Engineer: The target is a MoaB/Mog domain-containing protein from Pseudomonadota.

Target sequence: MAVPKIGLIVVGDEILSGLRQDKHIPAVIERLTARGLHLSWVQMVGDDREFLTDTLRRSFASDHIVLSCGGIGGTPDDHTRQAAAQALGLPIVRHEGAVDLIRQRCEESGQPLDEFRLRMADFPAGASLIPNPYNRIAGFTVGQHHFVPGFPVMAWPMIEWVLDTLYPQFHHQELEYKKALLLFNTPEARITPVMEQLEAAYPDCRLYSLPSVGDNKMARHIELGVKARGGADKKEVVSQAFVELLKILETMQCKVELLV

Starting nanobody: QVQLVESGGGMVQPGGSLRLSCAASGFTFSSFFMHWVRRAPGKGPEWVSTINPNGGWTSYADSVEGRFTISRDNAKNTLYLQMNSLKPEDTALYYCAKNVYGPDDGAKAYWGQGTQVTVSS

Co-folded model of the target and the binder:
Amino acid sequence: MAVPKIGLIVVGDEILSGLRQDKHIPAVIERLTARGLHLSWVQMVGDDREFLTDTLRRSFASDHIVLSCGGIGGTPDDHTRQAAAQALGLPIVRHEGAVDLIRQRCEESGQPLDEFRLRMADFPAGASLIPNPYNRIAGFTVGQHHFVPGFPVMAWPMIEWVLDTLYPQFHHQELEYKKALLLFNTPEARITPVMEQLEAAYPDCRLYSLPSVGDNKMARHIELGVKARGGADKKEVVSQAFVELLKILETMQCKVELLV
Amino acid sequence: QVQLVESGGGMVQPGGSLRLSCAASGFTFSSFFMHWVRRAPGKGPEWVSTINPNGGWTSYADSVEGRFTISRDNAKNTLYLQMNSLKPEDTALYYCAKNVYGPDDGAKAYWGQGTQVTVSS
């Protein structure tokens, strides 16, 4: 069962201006990783409606799963509902289930059920709801795009609900197996031919190189590793390629430190 | 000059099936979201289904989910709607559409002439 690519769109001028630091990227990565999933791409966009519409037009043209944080509140700068509808060429329609939830919240809070609040039930035609346990103001789903508020206290539980309710079939379907070492006193140019040789010999594997400039605790080094993603058979293939890597590095008299 | 020509409508008994087609010309079909919209007697237009440019995802109104399947053949510039388990409530004039409309001015909906589907015993 092929796992779709998963993208994240973070919406808000406050992120791009530096007024607020984004917290969504690491939080989404953590929640995906816990479920055996991975994040393939991220886009951060401002409150410019036309730019957001163009962004969504591109992502809706794909078969990716897309999580979108922000821009679905009730202020004039909140354009995500309209941008999604415009990207799809669909009308905005008031969702009866969302109206009921807003009514219930208004009764609980003593706030009037006015047109301003009811606008938060307006979604692209065909949308379904994402429940918001924090305040009952629902997010929405169209296709494989899932739109939640920008506040972490709301967004993160709502994203968990999406992953657990709509995509349990993809959890832990592809695992990454890897083995790695630290390589000292060796320039990347010297190991590139080795990496190419091993990828040719082990086509199911990828070799990776992560250089580090070092600090006061560890000298300059390269994390050099072998990885493969797939079923359990990839564990043995990674081990075989890693043993061969060690043999080659020993012959080259490289200084290495194994990672567990 | 965008042209959309629907066909495949007709009369069918409840529980029956029909396959609608829409021949598209005058634009780069493979670059656009395509839609089916229907208009029942005495009612306004109702969105039925949407398909993205490459066919990778589809969406359906609740009233047709599980019964209708939208598809496209970009090599033939043709949009399809497979309709199964038809009900009298599905009786309508069915339109193929490019950009049904947006929330802003300037959005322009292009519709065909429609094809009639009648479901009756």

Analyst: All structures and binding outcomes here come from computed models of the complex, not from measurements.

Engineer: With each chain numbered sequentially, the first trial is Asn52Tyr + Pro53Gly in the binder's CDR2. Should it be considered a gain-of-binding variant?

Analyst: No, it is predicted to lose binding. Neither it nor the start has a reliable placement on the target, so old and new contacts are unknown.

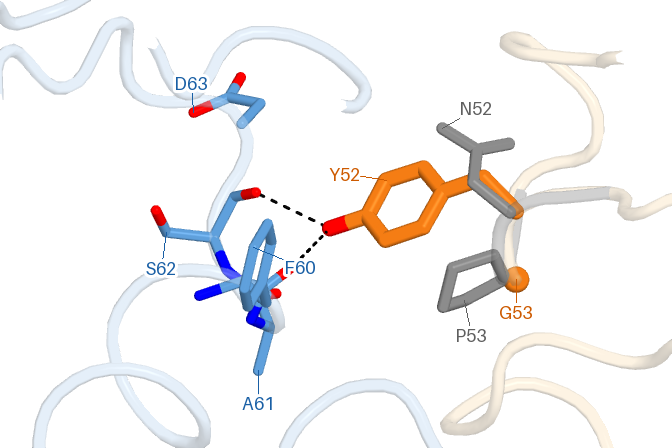
Asn52Tyr + Pro53Gly near target Phe60, Ala61, Ser62 and Asp63, with old side chains gray, new ones orange and target residues blue. These views use one predicted model apiece and draw its polar contacts as dashes; only those that persist from model to model count as bonds in the text.

Engineer: Does Asn52Ser + Pro103Ala, spanning CDR2 and CDR3, hold on more tightly than the start?

Analyst: Seemingly not; its modelled grip loosens, with no dependable pose to explain why.

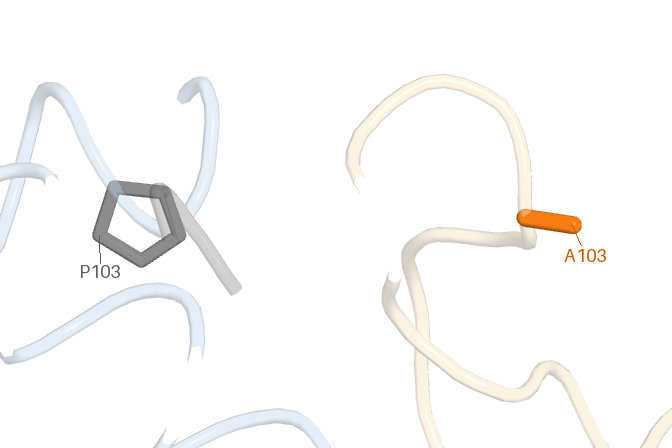
Pro103Ala, with no target residue close enough to draw.

Engineer: Does Asn52Tyr + Tyr101Phe, in the same loops, bind more tightly than the baseline?

Analyst: No, less tightly, by prediction. Position 101 loses a hydroxyl, but that effect cannot be separated from the added bulk at 52.

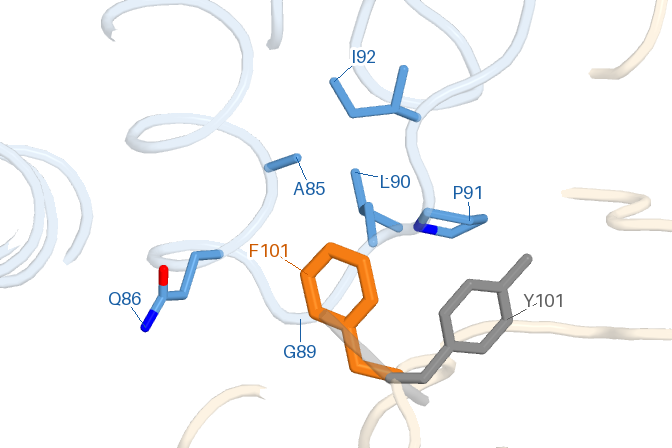
Tyr101Phe near target Gln86, Gly89, Leu90 and Pro91.

Engineer: Val100Leu + Tyr101Trp enlarges neighboring CDR3 residues. Does that count as a gain?

Analyst: No, computed binding falls, and the binder's placement remains uncertain.

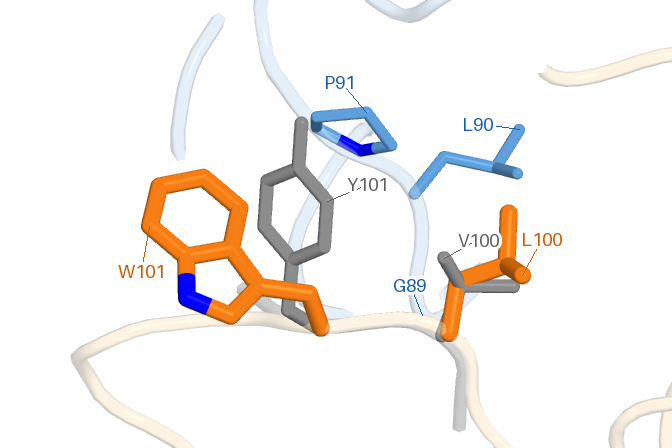
Val100Leu + Tyr101Trp beside target Gly89, Leu90 and Pro91.

Engineer: Does Phe33His + Asn52Phe, in CDR1 and CDR2, take a firmer hold?

Analyst: Seemingly not; the predicted hold weakens. Every pair replacing Asn52 has fared worse, which may mean asparagine suits that spot, though none isolates it.

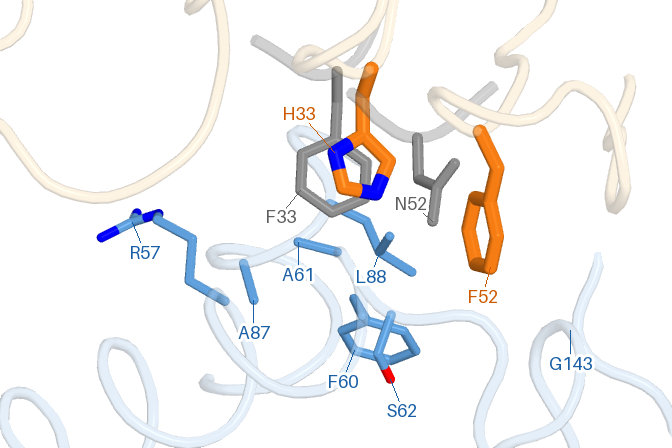
Phe33His + Asn52Phe near target Arg57, Phe60, Ala61 and Leu88.

Engineer: Does Gly56Leu + Pro103Asn, in CDR2 and CDR3, bind more tightly?

Analyst: No, it is expected to bind less tightly. Glycine and proline both influence loop shape, but no trustworthy contacts point to a cause.

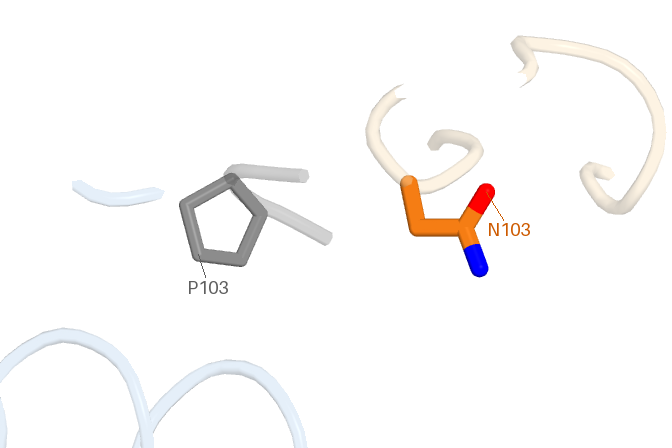
Pro103Asn, with no target residue within drawing range.

Engineer: Should Phe33His + Tyr101Phe be considered a gain?

Analyst: No, the predicted effect is neutral. The pose is still unresolved, and the start remains the baseline.

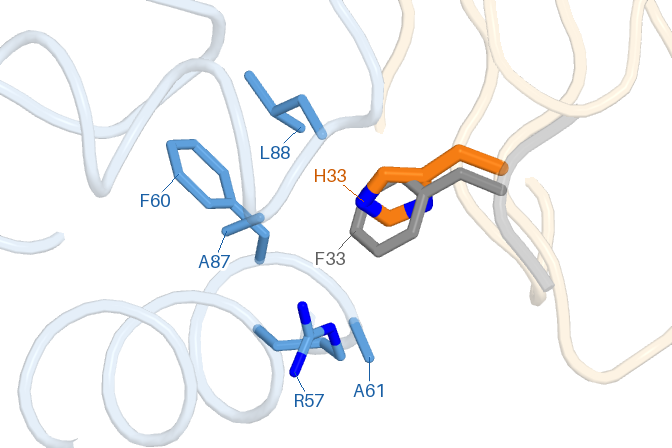
Phe33His near target Arg57, Phe60 and Leu88.

Engineer: Does Phe33Trp alone hold the target more tightly?

Analyst: Seemingly yes, far more tightly in the model, and it becomes the baseline. The binder now has a well-defined pose. Its Trp33 hydrogen-bonds to the backbone of target Phe60 and rests against Phe60, Leu88 and Val142. The indole probably anchors CDR1 by covering this hydrophobic patch while supplying a donor that phenylalanine lacks.

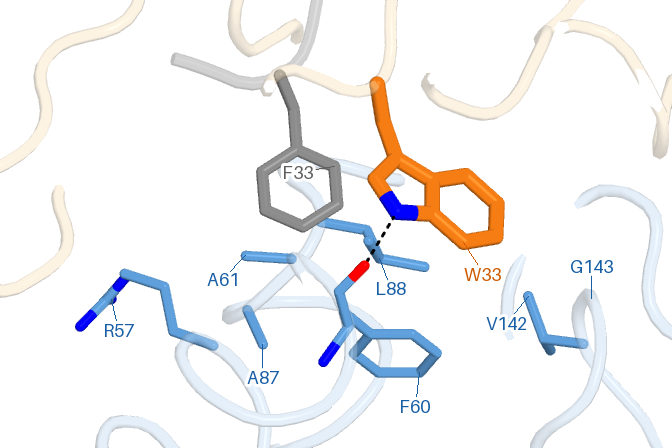
Phe33Trp among target Phe60, Leu88 and Val142.

Engineer: Trp33Phe + Val100Leu changes that tryptophan and also Val100, whose backbone hydrogen-bonds to that of target Gly89. Is binding tighter than the baseline's?

Analyst: No, predicted binding is far weaker, and the pose becomes uncertain again. The reversal at 33 is the likely cause, given the previous trial, though Leu100 may contribute.

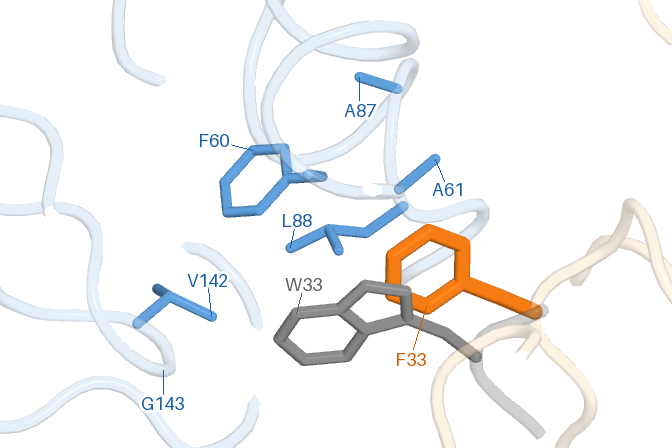
Trp33Phe beside target Phe60, Leu88 and Val142.

Engineer: Next is Val100Ala + Asp105Gly. Val100 has that backbone bond, and Asp105 in CDR3 sits near the like-charged target Asp54. Is this a gain-of-binding variant?

Analyst: No, computed binding is about the same, so neither replacement is kept. Ala100 only grazes target Gly89, and Gly105 makes no lasting contact. Relief of charge repulsion might offset the lost bond, or both might matter little.

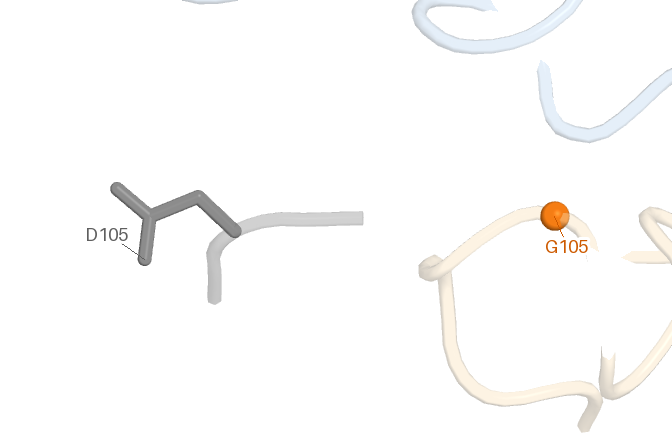
Asp105Gly, with no target residue near enough to show.

Engineer: Consider His35Asp + Asp104Glu. His35 in CDR1 hydrogen-bonds to the backbone of target Leu88 and touches Leu90. Asp104 in CDR3 forms a salt bridge with target Arg57 and touches Gln86. Does the grip tighten?

Analyst: Seemingly not; the modelled grip loosens greatly, and no reliable pose remains. Glutamate preserves the charge at 104, so the likelier problem is a carboxylate at 35 beside the target's leucines and backbone. The pair cannot prove that.

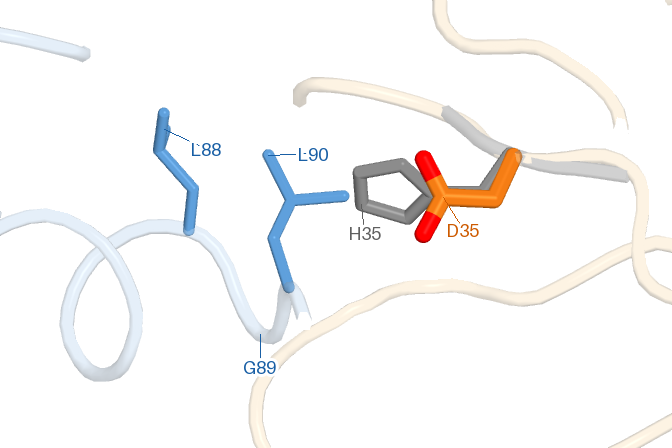
His35Asp, overlaid on the earlier pose, near target Leu88, Gly89 and Leu90.

Engineer: Val100Met + Ala107Thr changes the valine bonded to target Gly89 and a CDR3 alanine with no persistent contact. Does it bind more tightly?

Analyst: Yes, more tightly by prediction, and both replacements join Trp33 in the baseline. Met100 keeps the backbone bond and reaches target Pro91, while Thr107 makes no stable contact. Elsewhere, binder Ser59 hydrogen-bonds to the backbone of target Gly126, binder Asn99 meets target Gly89, and binder Asp104 gains a salt bridge with target Arg49. Methionine's flexible, nonpolar reach plausibly helps, but the credit belongs to the pair.

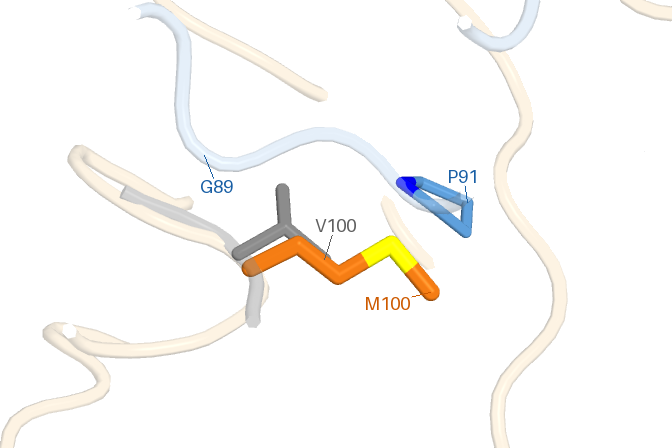
Val100Met beside target Gly89 and Pro91.

Engineer: Trp33Ile replaces the ring that contacts target Phe60, Leu88 and Val142. Should it be considered a gain?

Analyst: No, predicted binding is roughly unchanged, and Trp33 stays. Ile33 touches only target Leu88, and the new Ser59 and Asn99 interactions lapse. However, binder Asn52 now hydrogen-bonds to the backbones of target Phe60 and Ser62, and binder Pro53 leans on target Ala61. CDR2 seems to compensate, so the indole appears dispensable in this background.

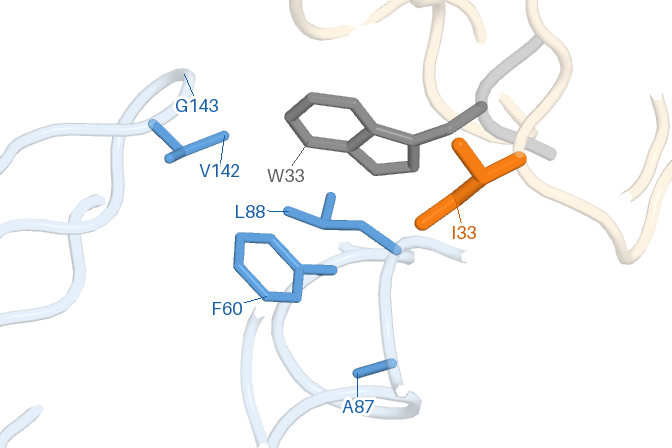
Trp33Ile near target Phe60, Leu88 and Val142.

Engineer: Ser59Tyr + Met100Trp changes the CDR2 serine bonded to target Gly126 and the methionine against target Gly89 and Pro91. Does it hold on more tightly?

Analyst: Seemingly not; its computed grip is far looser, and its placement becomes unreliable. Large rigid rings may crowd these close approaches to the target backbone, though either replacement could be responsible.

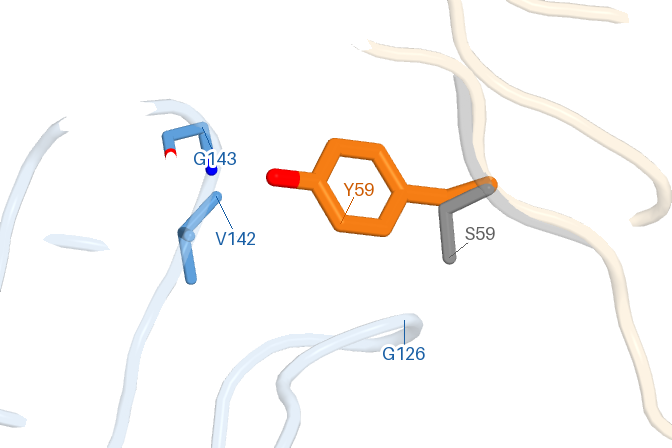
Ser59Tyr, overlaid on the earlier pose, near target Gly126, Val142 and Gly143.

Engineer: In Phe32Asn + Pro103His, the CDR1 phenylalanine has no consistent contact, and the proline just brushes target Arg57 and Gln86. Does this bind more tightly than the baseline?

Analyst: Yes, it is predicted to bind more tightly, and both replacements are kept. His103 lies against target Gln86, while Asn32 makes no lasting contact. Binder Thr107 gains a hydrogen bond to target Arg57, and binder Asp104 loses its bridge to target Arg49. CDR3 may be seated better, although an indirect effect from position 32 cannot be excluded.

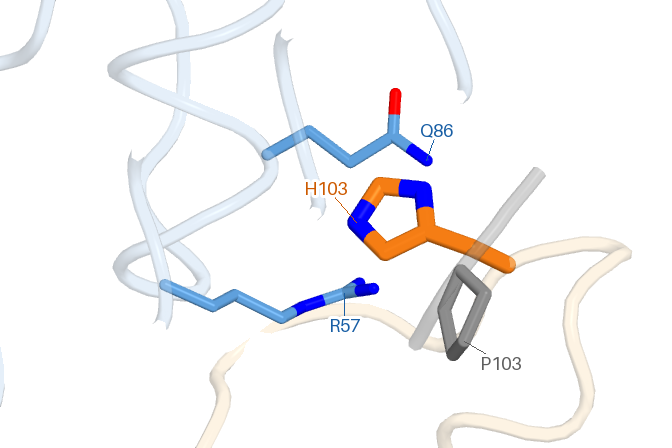
Pro103His beside target Arg57 and Gln86.

Engineer: Which design is best overall?

Analyst: This last one, carrying Phe32Asn + Phe33Trp + Val100Met + Pro103His + Ala107Thr. Its predicted binding is far better than the start's, and its interface is modelled with confidence.

Final sequence: QVQLVESGGGMVQPGGSLRLSCAASGFTFSSNWMHWVRRAPGKGPEWVSTINPNGGWTSYADSVEGRFTISRDNAKNTLYLQMNSLKPEDTALYYCAKNMYGHDDGTKAYWGQGTQVTVSS

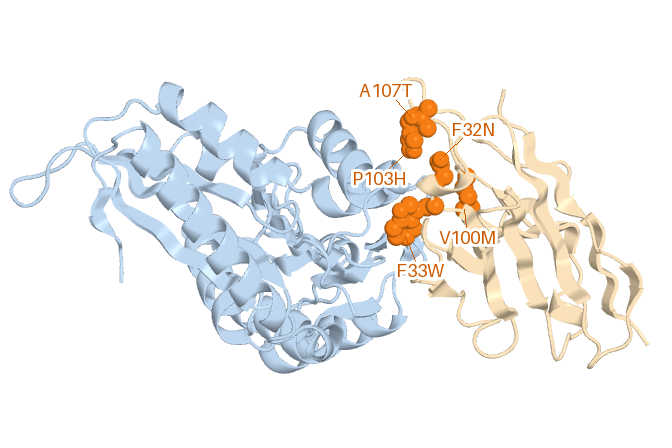
The final complex, with the target pale blue, the binder pale orange and side chains that differ from the start as orange spheres.

Engineer: What does this target want from a binder?

Analyst: The predictions favor nonpolar packing combined with hydrogen bonds to the target's backbone. Binder position 33 carries the clearest effect, with tryptophan covering target Phe60, Leu88 and Val142. Isoleucine does comparably in a later background, apparently with help from CDR2. Around target residues 88 to 91, the models favor a hydrogen-bonding histidine at binder position 35 and a flexible methionine at 100, with Tyr101 lying against target Leu90 and Pro91.

The binder's small, polar Ser59 and framework Trp47 meet the target loop at Gly126, while its Trp57 covers target Val142 and Gly143. On the polar side, binder His103 meets target Gln86, and binder Asp105 and Thr107 engage target Arg57 through a salt bridge and a hydrogen bond.

The predictions argue against phenylalanine at 33. With less certainty, since these replacements come in pairs, they also disfavor aspartate at 35, bulky rings at 59 and 100 together, and replacing Asn52.